Designing an antibody Fv against ferredoxin III

Let us begin with a glutamate. It closes a run of four acidic residues on our target, ferredoxin III from Pseudomonadota, and our starting antibody Fv meets it with both an arginine and a tyrosine.

Here is the target, which may be one domain of the protein: MQTQTRDGRAWTPDYLLAIDARVCIGCGRCYKVCGRGVMTLMGVTDEDELVDPDEDDIERKVMALVDAGACIGCGACARVCPTNCQRHGAA

And here is the starting design: VH: EVQLVESGGGLVQPGGSLRLSCAASGFTLSYNVIHWVRQAPGKGLEWVAYINPYSGNTDYADSVKGRFTISADTSKNTAYLQMNSLRAEDTAVYYCARLHPLAIRTNLGAFGYWGQGTLVTVSS VL: DIQMTQSPSSLSASVGDRVTITCRASQDIDYYLAWYQQKPGKAPKLLIYSADYLKSGVPSRFSGSGSGTDFTLTISSLQPEDFATYYCQQYISLPLTFGQGTKVEIK

Predicted starting complex, target first:
Amino acid sequence: MQTQTRDGRAWTPDYLLAIDARVCIGCGRCYKVCGRGVMTLMGVTDEDELVDPDEDDIERKVMALVDAGACIGCGACARVCPTNCQRHGAA
Amino acid sequence: EVQLVESGGGLVQPGGSLRLSCAASGFTLSYNVIHWVRQAPGKGLEWVAYINPYSGNTDYADSVKGRFTISADTSKNTAYLQMNSLRAEDTAVYYCARLHPLAIRTNLGAFGYWGQGTLVTVSS
Amino acid sequence: DIQMTQSPSSLSASVGDRVTITCRASQDIDYYLAWYQQKPGKAPKLLIYSADYLKSGVPSRFSGSGSGTDFTLTISSLQPEDFATYYCQQYISLPLTFGQGTKVEIK
């Protein structure tokens, strides 16, 4: 898939395909820069379940990919991610 | 506790229709991609379809495309597989499955949770 | 479509044996590979995801390895409850595809 910048230069979207929950630190930077609801903060239990991050029995927090279809492939989330936990690619 | 319960299987003649239900509990269907996987008697596993209830995105195996329709009713926390124009080769145990939360790749992933399966037999 | 080929199709082993099952993808699937155990009349049970990550609650005698096209499931010391059929599955692309299965039987 190919699109264009406002002045017609070719541009290929690089969509967020996966967040490696084992590497993610749950910092929320990708969520703040995205703004499109593609990912959200979740808690991880000791049984590897994703729950509300405010639950009492979570081991850690991660960002979870919840609406991949809202992704426009802008790549901003990769640029702010401190752990390189994300994978991007073609739709 | 995460659970998936399939229902709606049975005996049907070729060309007939059946609707399978996948009732989810212990998690919210709205944010979880649901897949259907089937297994013919004595055979291996075959992926059938998925739905992302949040986005409405769906996709189907070529063997069922145009005949099966996957849907979800998030108010009932239930996914459905409408099977039309059934053929003998559709005979299988049908499982609904949820992706393991730590093994997700967009709408794909490893299946951490499976229902018990419901048997569909297509026979004259 | 990505074809997943398991080897062997079946094997016989004794309790305590080390068992190795291989899975080969027809093209590069990175680490997007899962292993399942299935007993007769039951749904598959996830053992390993991302090629080498053990799912919570799965005994440590199970391990996975590999990347790209060649993957291995190892049971370090076979137990009576491990007699089952094992499947690999790729999840890099649609259609999701499974290996044909490896039946592990008691000797």
């Amino acid at each position: 898939m190919q699109t264009q910048t406002r002045d017609g230069r070719a541009w290929t979207p690089d969509y967020l395909l996966a967040i490696d929950a084992r590497v993610c630190i749950g910092c929320g930077r990708c969520y703040k820069v995205c703004g499109r609801g593609v990912m959200t903060l979740m808690g991880v239990t000791d049984e590897d379940e994703l729950v509300d991050p405010d639950e009492d029995d979570i081991e850690r927090k991660v960002m979870a990919l919840v609406d991949a279809g809202a992704c426009i492939g802008c790549g901003a989330c990769a640029r702010v991610c401190p752990t390189n936990c994300q994978r991007h690619g073609a739709a | 506790e995460v659970q998936l319960v399939e229902s709606g299987g049975g005996l049907v003649q070729p060309g007939g229709s059946l609707r399978l239900s996948c009732a989810a509990s212990g998690f919210t269907l709205s944010y979880n991609v649901i897949h259907w996987v089937r297994q013919a008697p004595g055979k291996g596993l075959e992926w059938v379809a998925y739905i992302n209830p949040y986005s409405g995105n769906t996709d189907y195996a070529d063997s069922v495309k145009g005949r099966f329709t996957i849907s979800a009713d998030t108010s009932k926390n239930t996914a459905y597989l409408q099977m039309n124009s059934l053929r003998a080769e559709d005979t299988a145990v049908y499982y609904c499955a949820r992706l393991h939360p730590l093994a997700i790749r967009t709408n794909l992933g490893a299946f951490g949770y499976w229902g018990q399966g419901t048997l569909v037999t297509v026979s004259s | 479509d990505i074809q997943m080929t398991q080897s062997p199709s079946s094997l016989s082993a004794s309790v305590g044996d080390r068992v190795t099952i291989t899975c080969r993808a027809s093209q590069d699937i990175d680490y997007y590979l899962a292993w399942y155990q299935q007993k007769p009349g039951k749904a598959p049970k996830l053992l390993i995801y991302s090629a080498d990550y053990l799912k919570s609650g799965v005994p440590s005698r199970f391990s996975g390895s590999g990347s790209g096209t060649d993957f291995t499931l190892t049971i370090s010391s076979l137990q009576p409850e491990d007699f089952a059929t094992y499947y690999c599955q790729q999840y890099i692309s649609l259609p999701l595809t499974f290996g044909q299965g490896t039946k592990v039987e008691i000797k």

All structures here, and all verdicts on whether binding rises, falls or holds, are computed rather than measured. H: and L: mark the antibody's heavy and light chains, target residues carry no prefix, and numbering is sequential along each chain.

Our glutamate is E49, and its partners are H:R98 and H:Y113 in CDR-H3. That loop also reaches D48, L50 and L17, while CDR-H2 meets D67 and CDR-L2 meets R22, D46 and E47. Each variant is made from, and compared with, the best design so far, which we call the baseline.

Variant 1. With H:R98N/L:S56P, predicted binding is reduced. In the baseline, H:R98 forms a salt bridge with E49, while L:S56 in CDR-L2 hydrogen-bonds to the backbone of D46 and rests against E47. Asparagine lacks the charge and proline the hydroxyl, so either loss could matter. The variant cannot be placed reliably on the target, and the baseline stays.

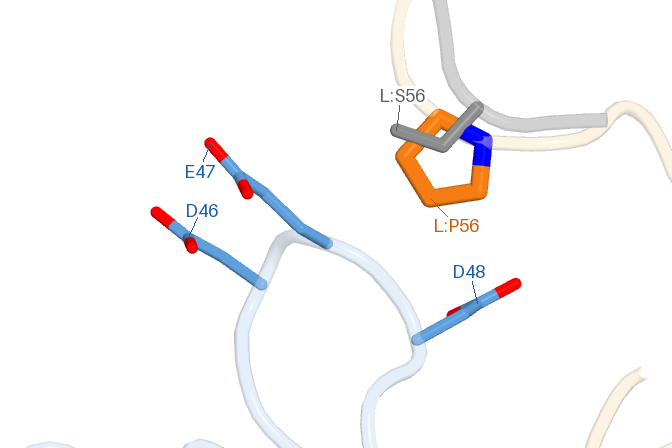
L:S56P is shown near D46, E47 and D48, with the old side chain gray, the new one orange and the target's residues blue. These views use one predicted model apiece and draw its polar contacts as dashes; the text goes by what most predictions agree on, which may be fewer bonds.

Variant 2. H:L102V/L:Y32L is predicted to weaken binding. H:L102 in CDR-H3 lies against D48, and L:Y32 in CDR-L1 grazes A18 and R87. The new contacts are uncertain, but valine has less reach than leucine, and leucine lacks tyrosine's flat face, so packing may suffer at either spot.

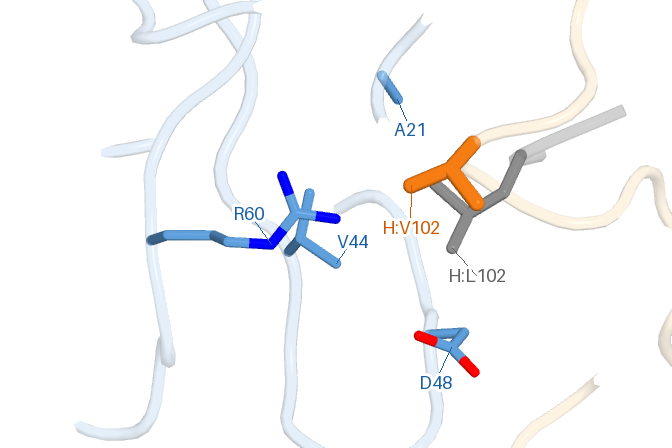
H:L102V is shown with A21, V44, D48 and R60.

Variant 3. H:L102T/L:Y53E is expected to hurt. It shortens the side chain resting on D48 and removes the CDR-L2 ring that lies against R22. Glutamate beside arginine sounds attractive, but a salt bridge needs suitable geometry, and we have no trustworthy structure showing one.

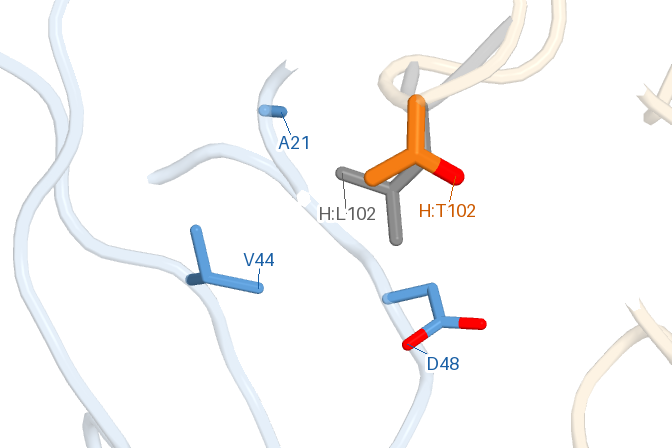
H:L102T, laid onto the earlier design's pose, is shown with A21, V44 and D48.

Variant 4. For H:R98N/H:P101S, predicted binding is reduced. These CDR-H3 positions supply the salt bridge to E49 and the proline ring against L50. The new arrangement is unresolved; we can infer a cost from the missing charge, from a floppier and more polar loop, or from both.

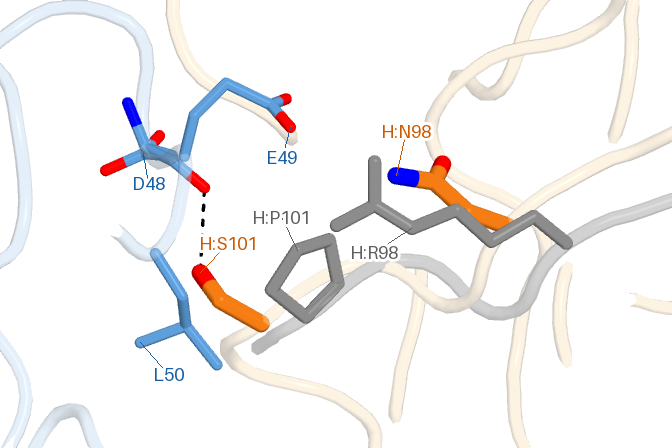
H:P101S and H:R98N appear with D48, E49 and L50.

Variant 5. L:Y31K/L:Y53L is predicted to weaken binding. L:Y31 in CDR-L1 lightly brushes D20, R22 and R87, while L:Y53 leans on R22. Lysine could suit D20 yet be repelled by the arginines, and leucine offers R22 no aromatic face. With no dependable model of the complex, these remain possibilities.

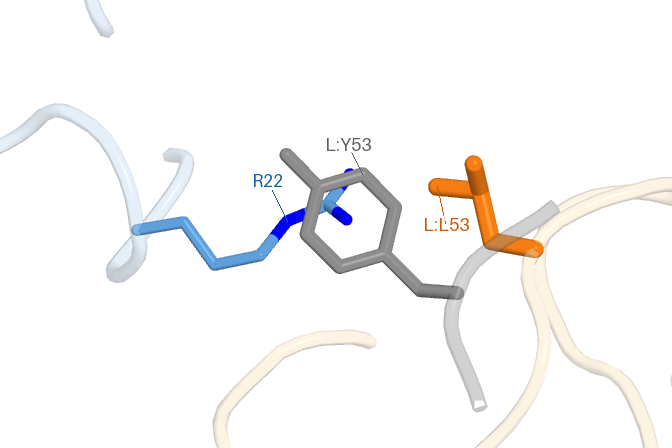
L:Y53L is shown beside R22.

Variant 6. The pair H:T106V/H:Y113M is expected to hurt. H:T106 in CDR-H3 hydrogen-bonds to the backbone of L17 through both its own backbone and its side chain, and H:Y113 hydrogen-bonds to E49 and rests on it. Each replacement removes a hydroxyl, and methionine also gives up the ring. The variant's placement is uncertain, and this pair cannot tell us which replacement is responsible.

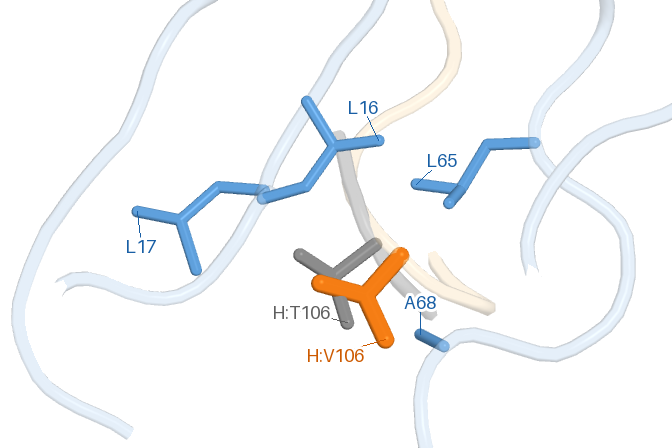
H:T106V appears with L16, L17, L65 and A68.

Variant 7. With L:Y32I/L:Y53E, predicted binding is reduced. The light chain loses the ring skimming A18 and R87 and the ring against R22, and no clear binding arrangement emerges. Glutamate again fails to carry a variant here, although it never appears alone.

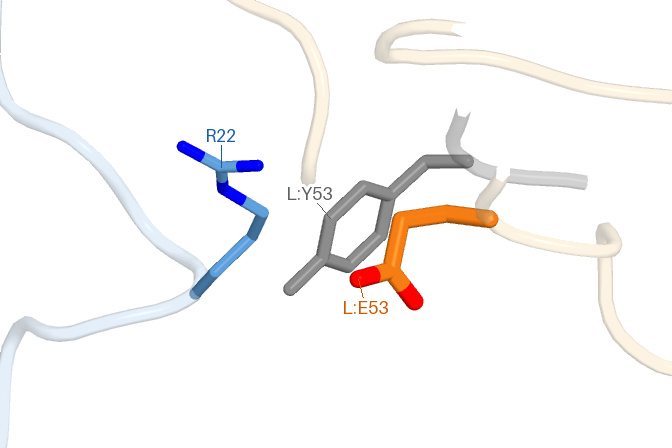
L:Y53E is shown beside R22.

Variant 8. H:P101I, on its own, is predicted to weaken binding. The proline sits against L50, a neighbour that ought to suit isoleucine too, so hydrophobicity seems insufficient. We cannot trust the new contacts, but proline's compact shape or its restraint on the CDR-H3 backbone may be what counts.

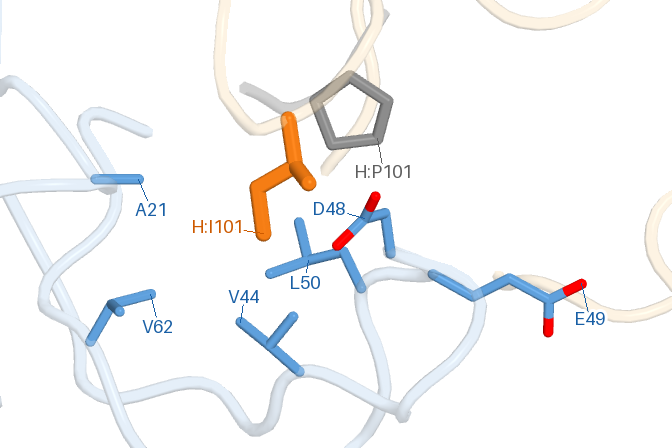
H:P101I is shown among A21, V44, D48, E49, L50 and V62.

Variant 9. The single replacement H:H100K is expected to hurt. The histidine in CDR-H3 rests on D48, whereas the lysine variant has no reliable placement. Notice that positive charge is not automatically welcome beside an acidic run. A compact ring probably fits this spot better than a long, flexible chain.

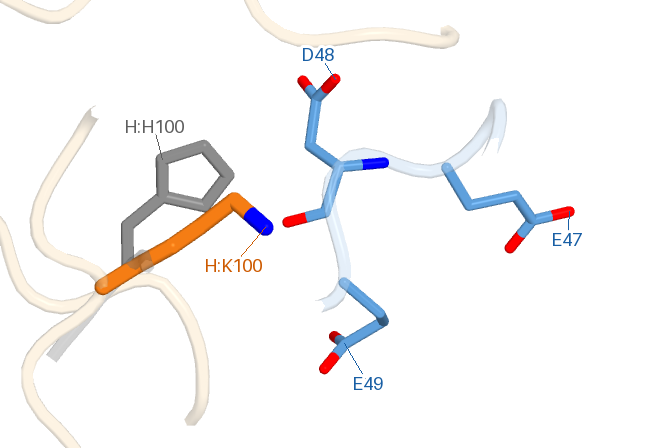
H:H100K, laid onto the earlier design's pose, is shown with E47, D48 and E49.

Variant 10. For H:Y31H/H:P101T, predicted binding is reduced. H:Y31 in CDR-H1 only grazes V66, while H:P101 meets L50; where their replacements sit is unclear. Given variant 8, losing the proline is the likelier cause, though this pair does not isolate it.

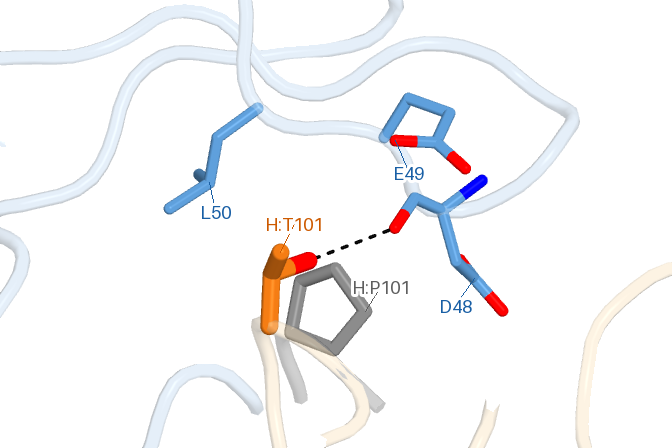
H:P101T appears with D48, E49 and L50.

Variant 11. H:P101E/H:Y113N is predicted to weaken binding. It removes the proline against L50 and the tyrosine bonded to E49, leaving no convincing complex. Glutamate may be repelled by D48 and E49, and asparagine may be too short to stand in for tyrosine.

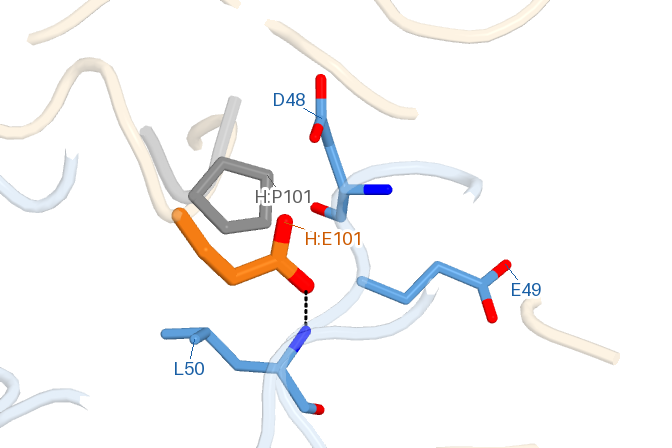
H:P101E is shown with D48, E49 and L50.

Variant 12. H:Y54H/H:R98H is expected to hurt. H:Y54 in CDR-H2 lies against D67, and H:R98 pairs with E49. Histidine is smaller than either and mostly uncharged at neutral pH, so it plausibly does both jobs less well, though the variant's contacts cannot be established.

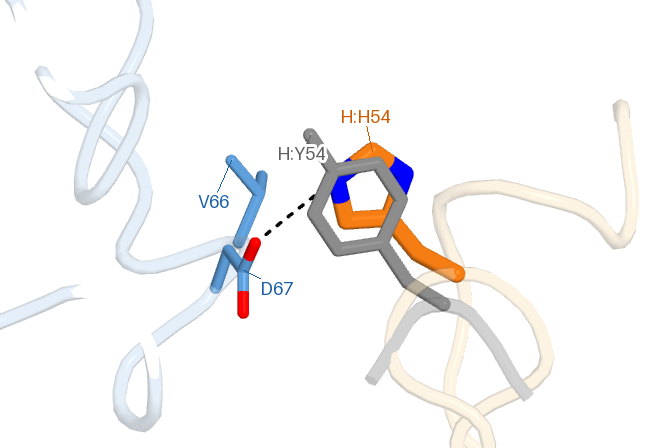
H:Y54H appears with V66 and D67.

Variant 13. With L:S50G/L:Y53V, predicted binding is reduced. Both CDR-L2 residues face R22, the serine only just reaching it and the tyrosine lying against it. The new geometry is uncertain, but smaller side chains may leave R22 uncovered, and glycine may loosen the loop. Our baseline is still the starting design.

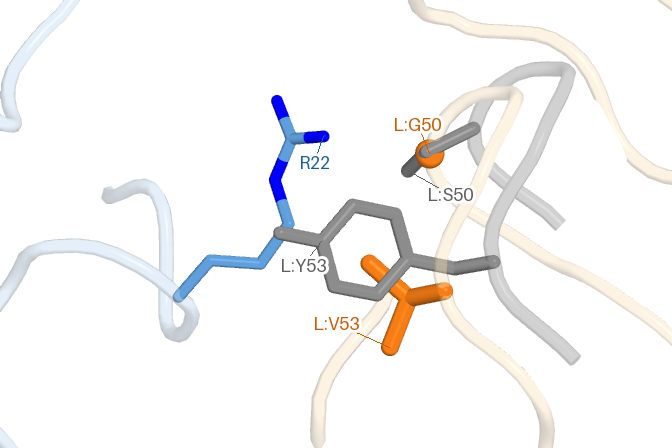
L:Y53V and L:S50G are shown beside R22.

Variant 14. H:I104T/H:F111L is predicted to strengthen binding. In CDR-H3, H:T104 grazes A18 just as the isoleucine does, and neither H:F111 nor H:L111 keeps a lasting contact with the target. Those contacts do not explain the gain. Elsewhere, H:P101 now rests on E49, suggesting that the loop settles differently. Both replacements enter the baseline, and we cannot divide the credit.

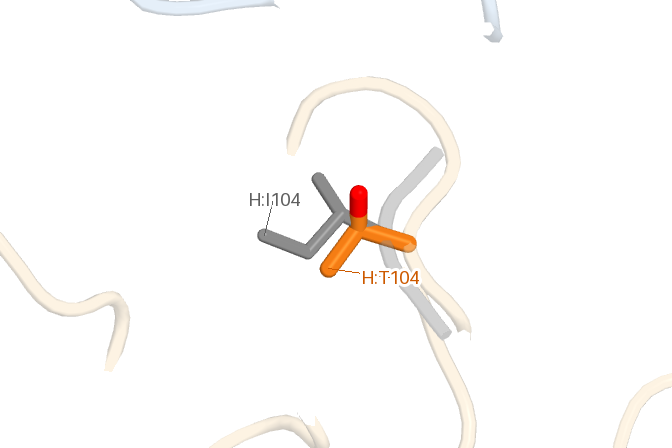
H:I104T is shown with no target residue close enough to draw.

Variant 15. H:Y54S/H:R105P is expected to hurt. Serine loses the tyrosine's contact with D67. In CDR-H3, H:R105 lies along L17 and A18, whereas proline reaches only A18. The backbone of L:S56 gains a hydrogen bond to D48, but that apparently cannot offset the lost packing. We keep neither replacement.

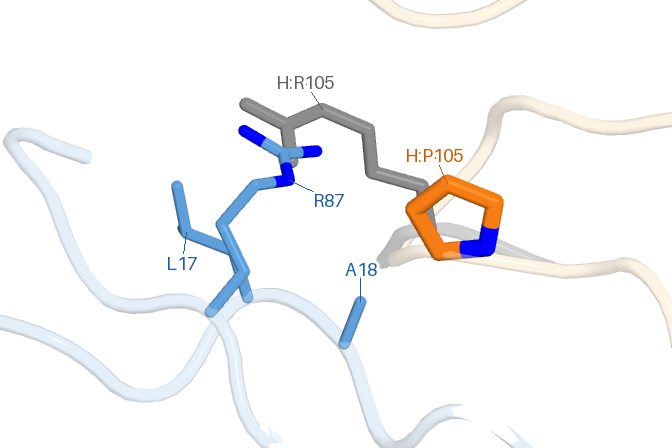
H:R105P appears with L17, A18 and R87.

Variant 16. With H:T106V/H:L108T, predicted binding is improved. Valine gives up threonine's side-chain hydrogen bond to L17, keeps the bond between the backbones, and nestles against L17 and A68. The other CDR-H3 position has no persistent target contact before or after. A nonpolar side chain among nonpolar neighbours is a plausible explanation, although valine is not tested alone. Looking back, this shifts suspicion in variant 6 toward H:Y113M. We carry H:T106V/H:L108T forward.

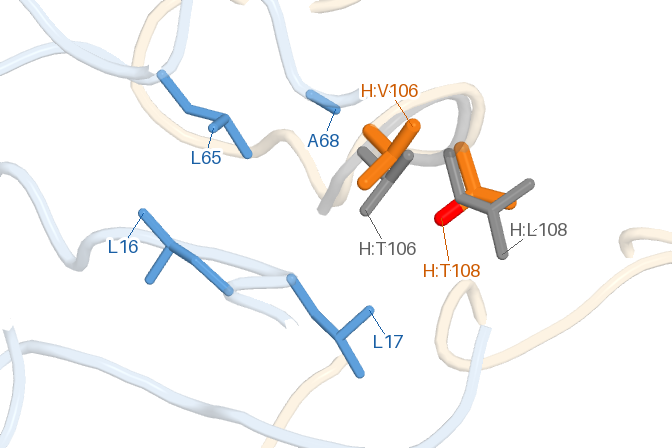
H:T106V and H:L108T are shown with L16, L17, L65 and A68.

Variant 17. H:Y31N, alone, is expected to help. In the present baseline this CDR-H1 tyrosine has no stable contact with the target, and the asparagine makes none either. The credit belongs to this replacement, but the contacts offer no explanation. It joins the baseline.

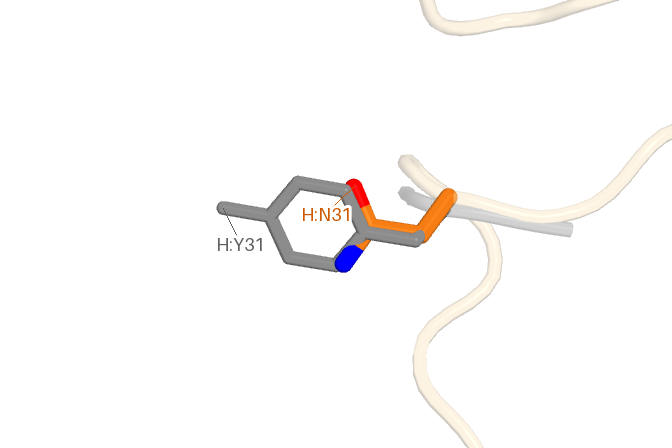
H:Y31N is shown with no target residue near enough to draw.

Variant 18. L:Y31F/L:Y32F is predicted to strengthen binding. In the baseline, L:Y31 rests on D20 and R87, and L:Y32 on A18. The phenylalanines keep those contacts, with L:F31 adding R22 and L:F32 adding R87, and neighbouring L:D30 now meets R87 too. Dropping the hydroxyls while keeping the rings may let CDR-L1 sit closer to the arginines. Both replacements are kept, their separate contributions unknown.

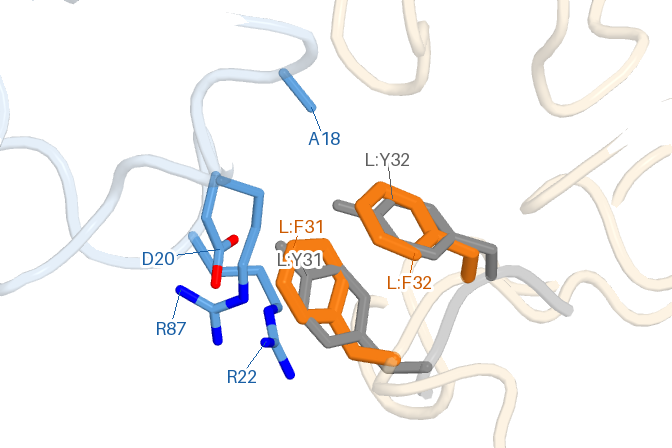
L:Y31F and L:Y32F appear with A18, D20, R22 and R87.

That brings us to the best design overall, which carries H:Y31N/H:I104T/H:T106V/H:L108T/H:F111L/L:Y31F/L:Y32F. Its predicted binding is far better than the starting design's, and its interface is modelled with confidence.

Here is its sequence: VH: EVQLVESGGGLVQPGGSLRLSCAASGFTLSNNVIHWVRQAPGKGLEWVAYINPYSGNTDYADSVKGRFTISADTSKNTAYLQMNSLRAEDTAVYYCARLHPLATRVNTGALGYWGQGTLVTVSS VL: DIQMTQSPSSLSASVGDRVTITCRASQDIDFFLAWYQQKPGKAPKLLIYSADYLKSGVPSRFSGSGSGTDFTLTISSLQPEDFATYYCQQYISLPLTFGQGTKVEIK

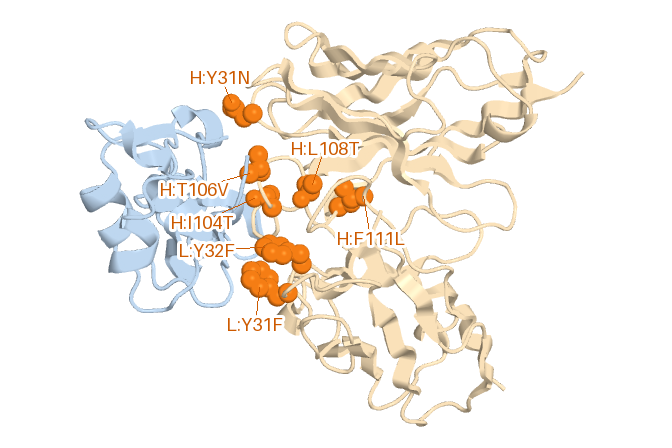
The whole final complex is shown with the target pale blue, the binder pale orange and the side chains that differ from the start as orange spheres.

So what does this target want? Around our glutamate, the predictions favor the original CDR-H3 side chains. H:R98 supplies a positive charge and H:Y113 a hydrogen bond for E49, and H:H100 offers D48 a compact, hydrogen-bonding ring. The rigid H:P101 fits against E49 and L50, while the hydrophobic H:L102 spans A21, V44, D48 and L50. The evidence is most direct for the histidine and proline, each replaced alone.

Along L17 and A18, the predictions favor the long side chain of H:R105 and a small nonpolar H:V106, which bonds backbone to backbone with L17 and touches A68. At D67, they favor keeping the large ring of H:Y54.

Around R22 and R87, they favor aromatic faces at L:F31, L:F32 and L:Y53. In the final model, neighbouring acids supply the salt bridges, L:D30 to R87 and L:D52 to R22, while the backbones of L:S50 and L:S56 hydrogen-bond to R22 and D48 respectively.

The predictions argue against trading those rings for aliphatic or charged side chains, or shortening the partners of E49, although that evidence comes from paired replacements. They also discourage giving up H:P101, or sacrificing a well-fitting ring merely to set a charge opposite one on the target.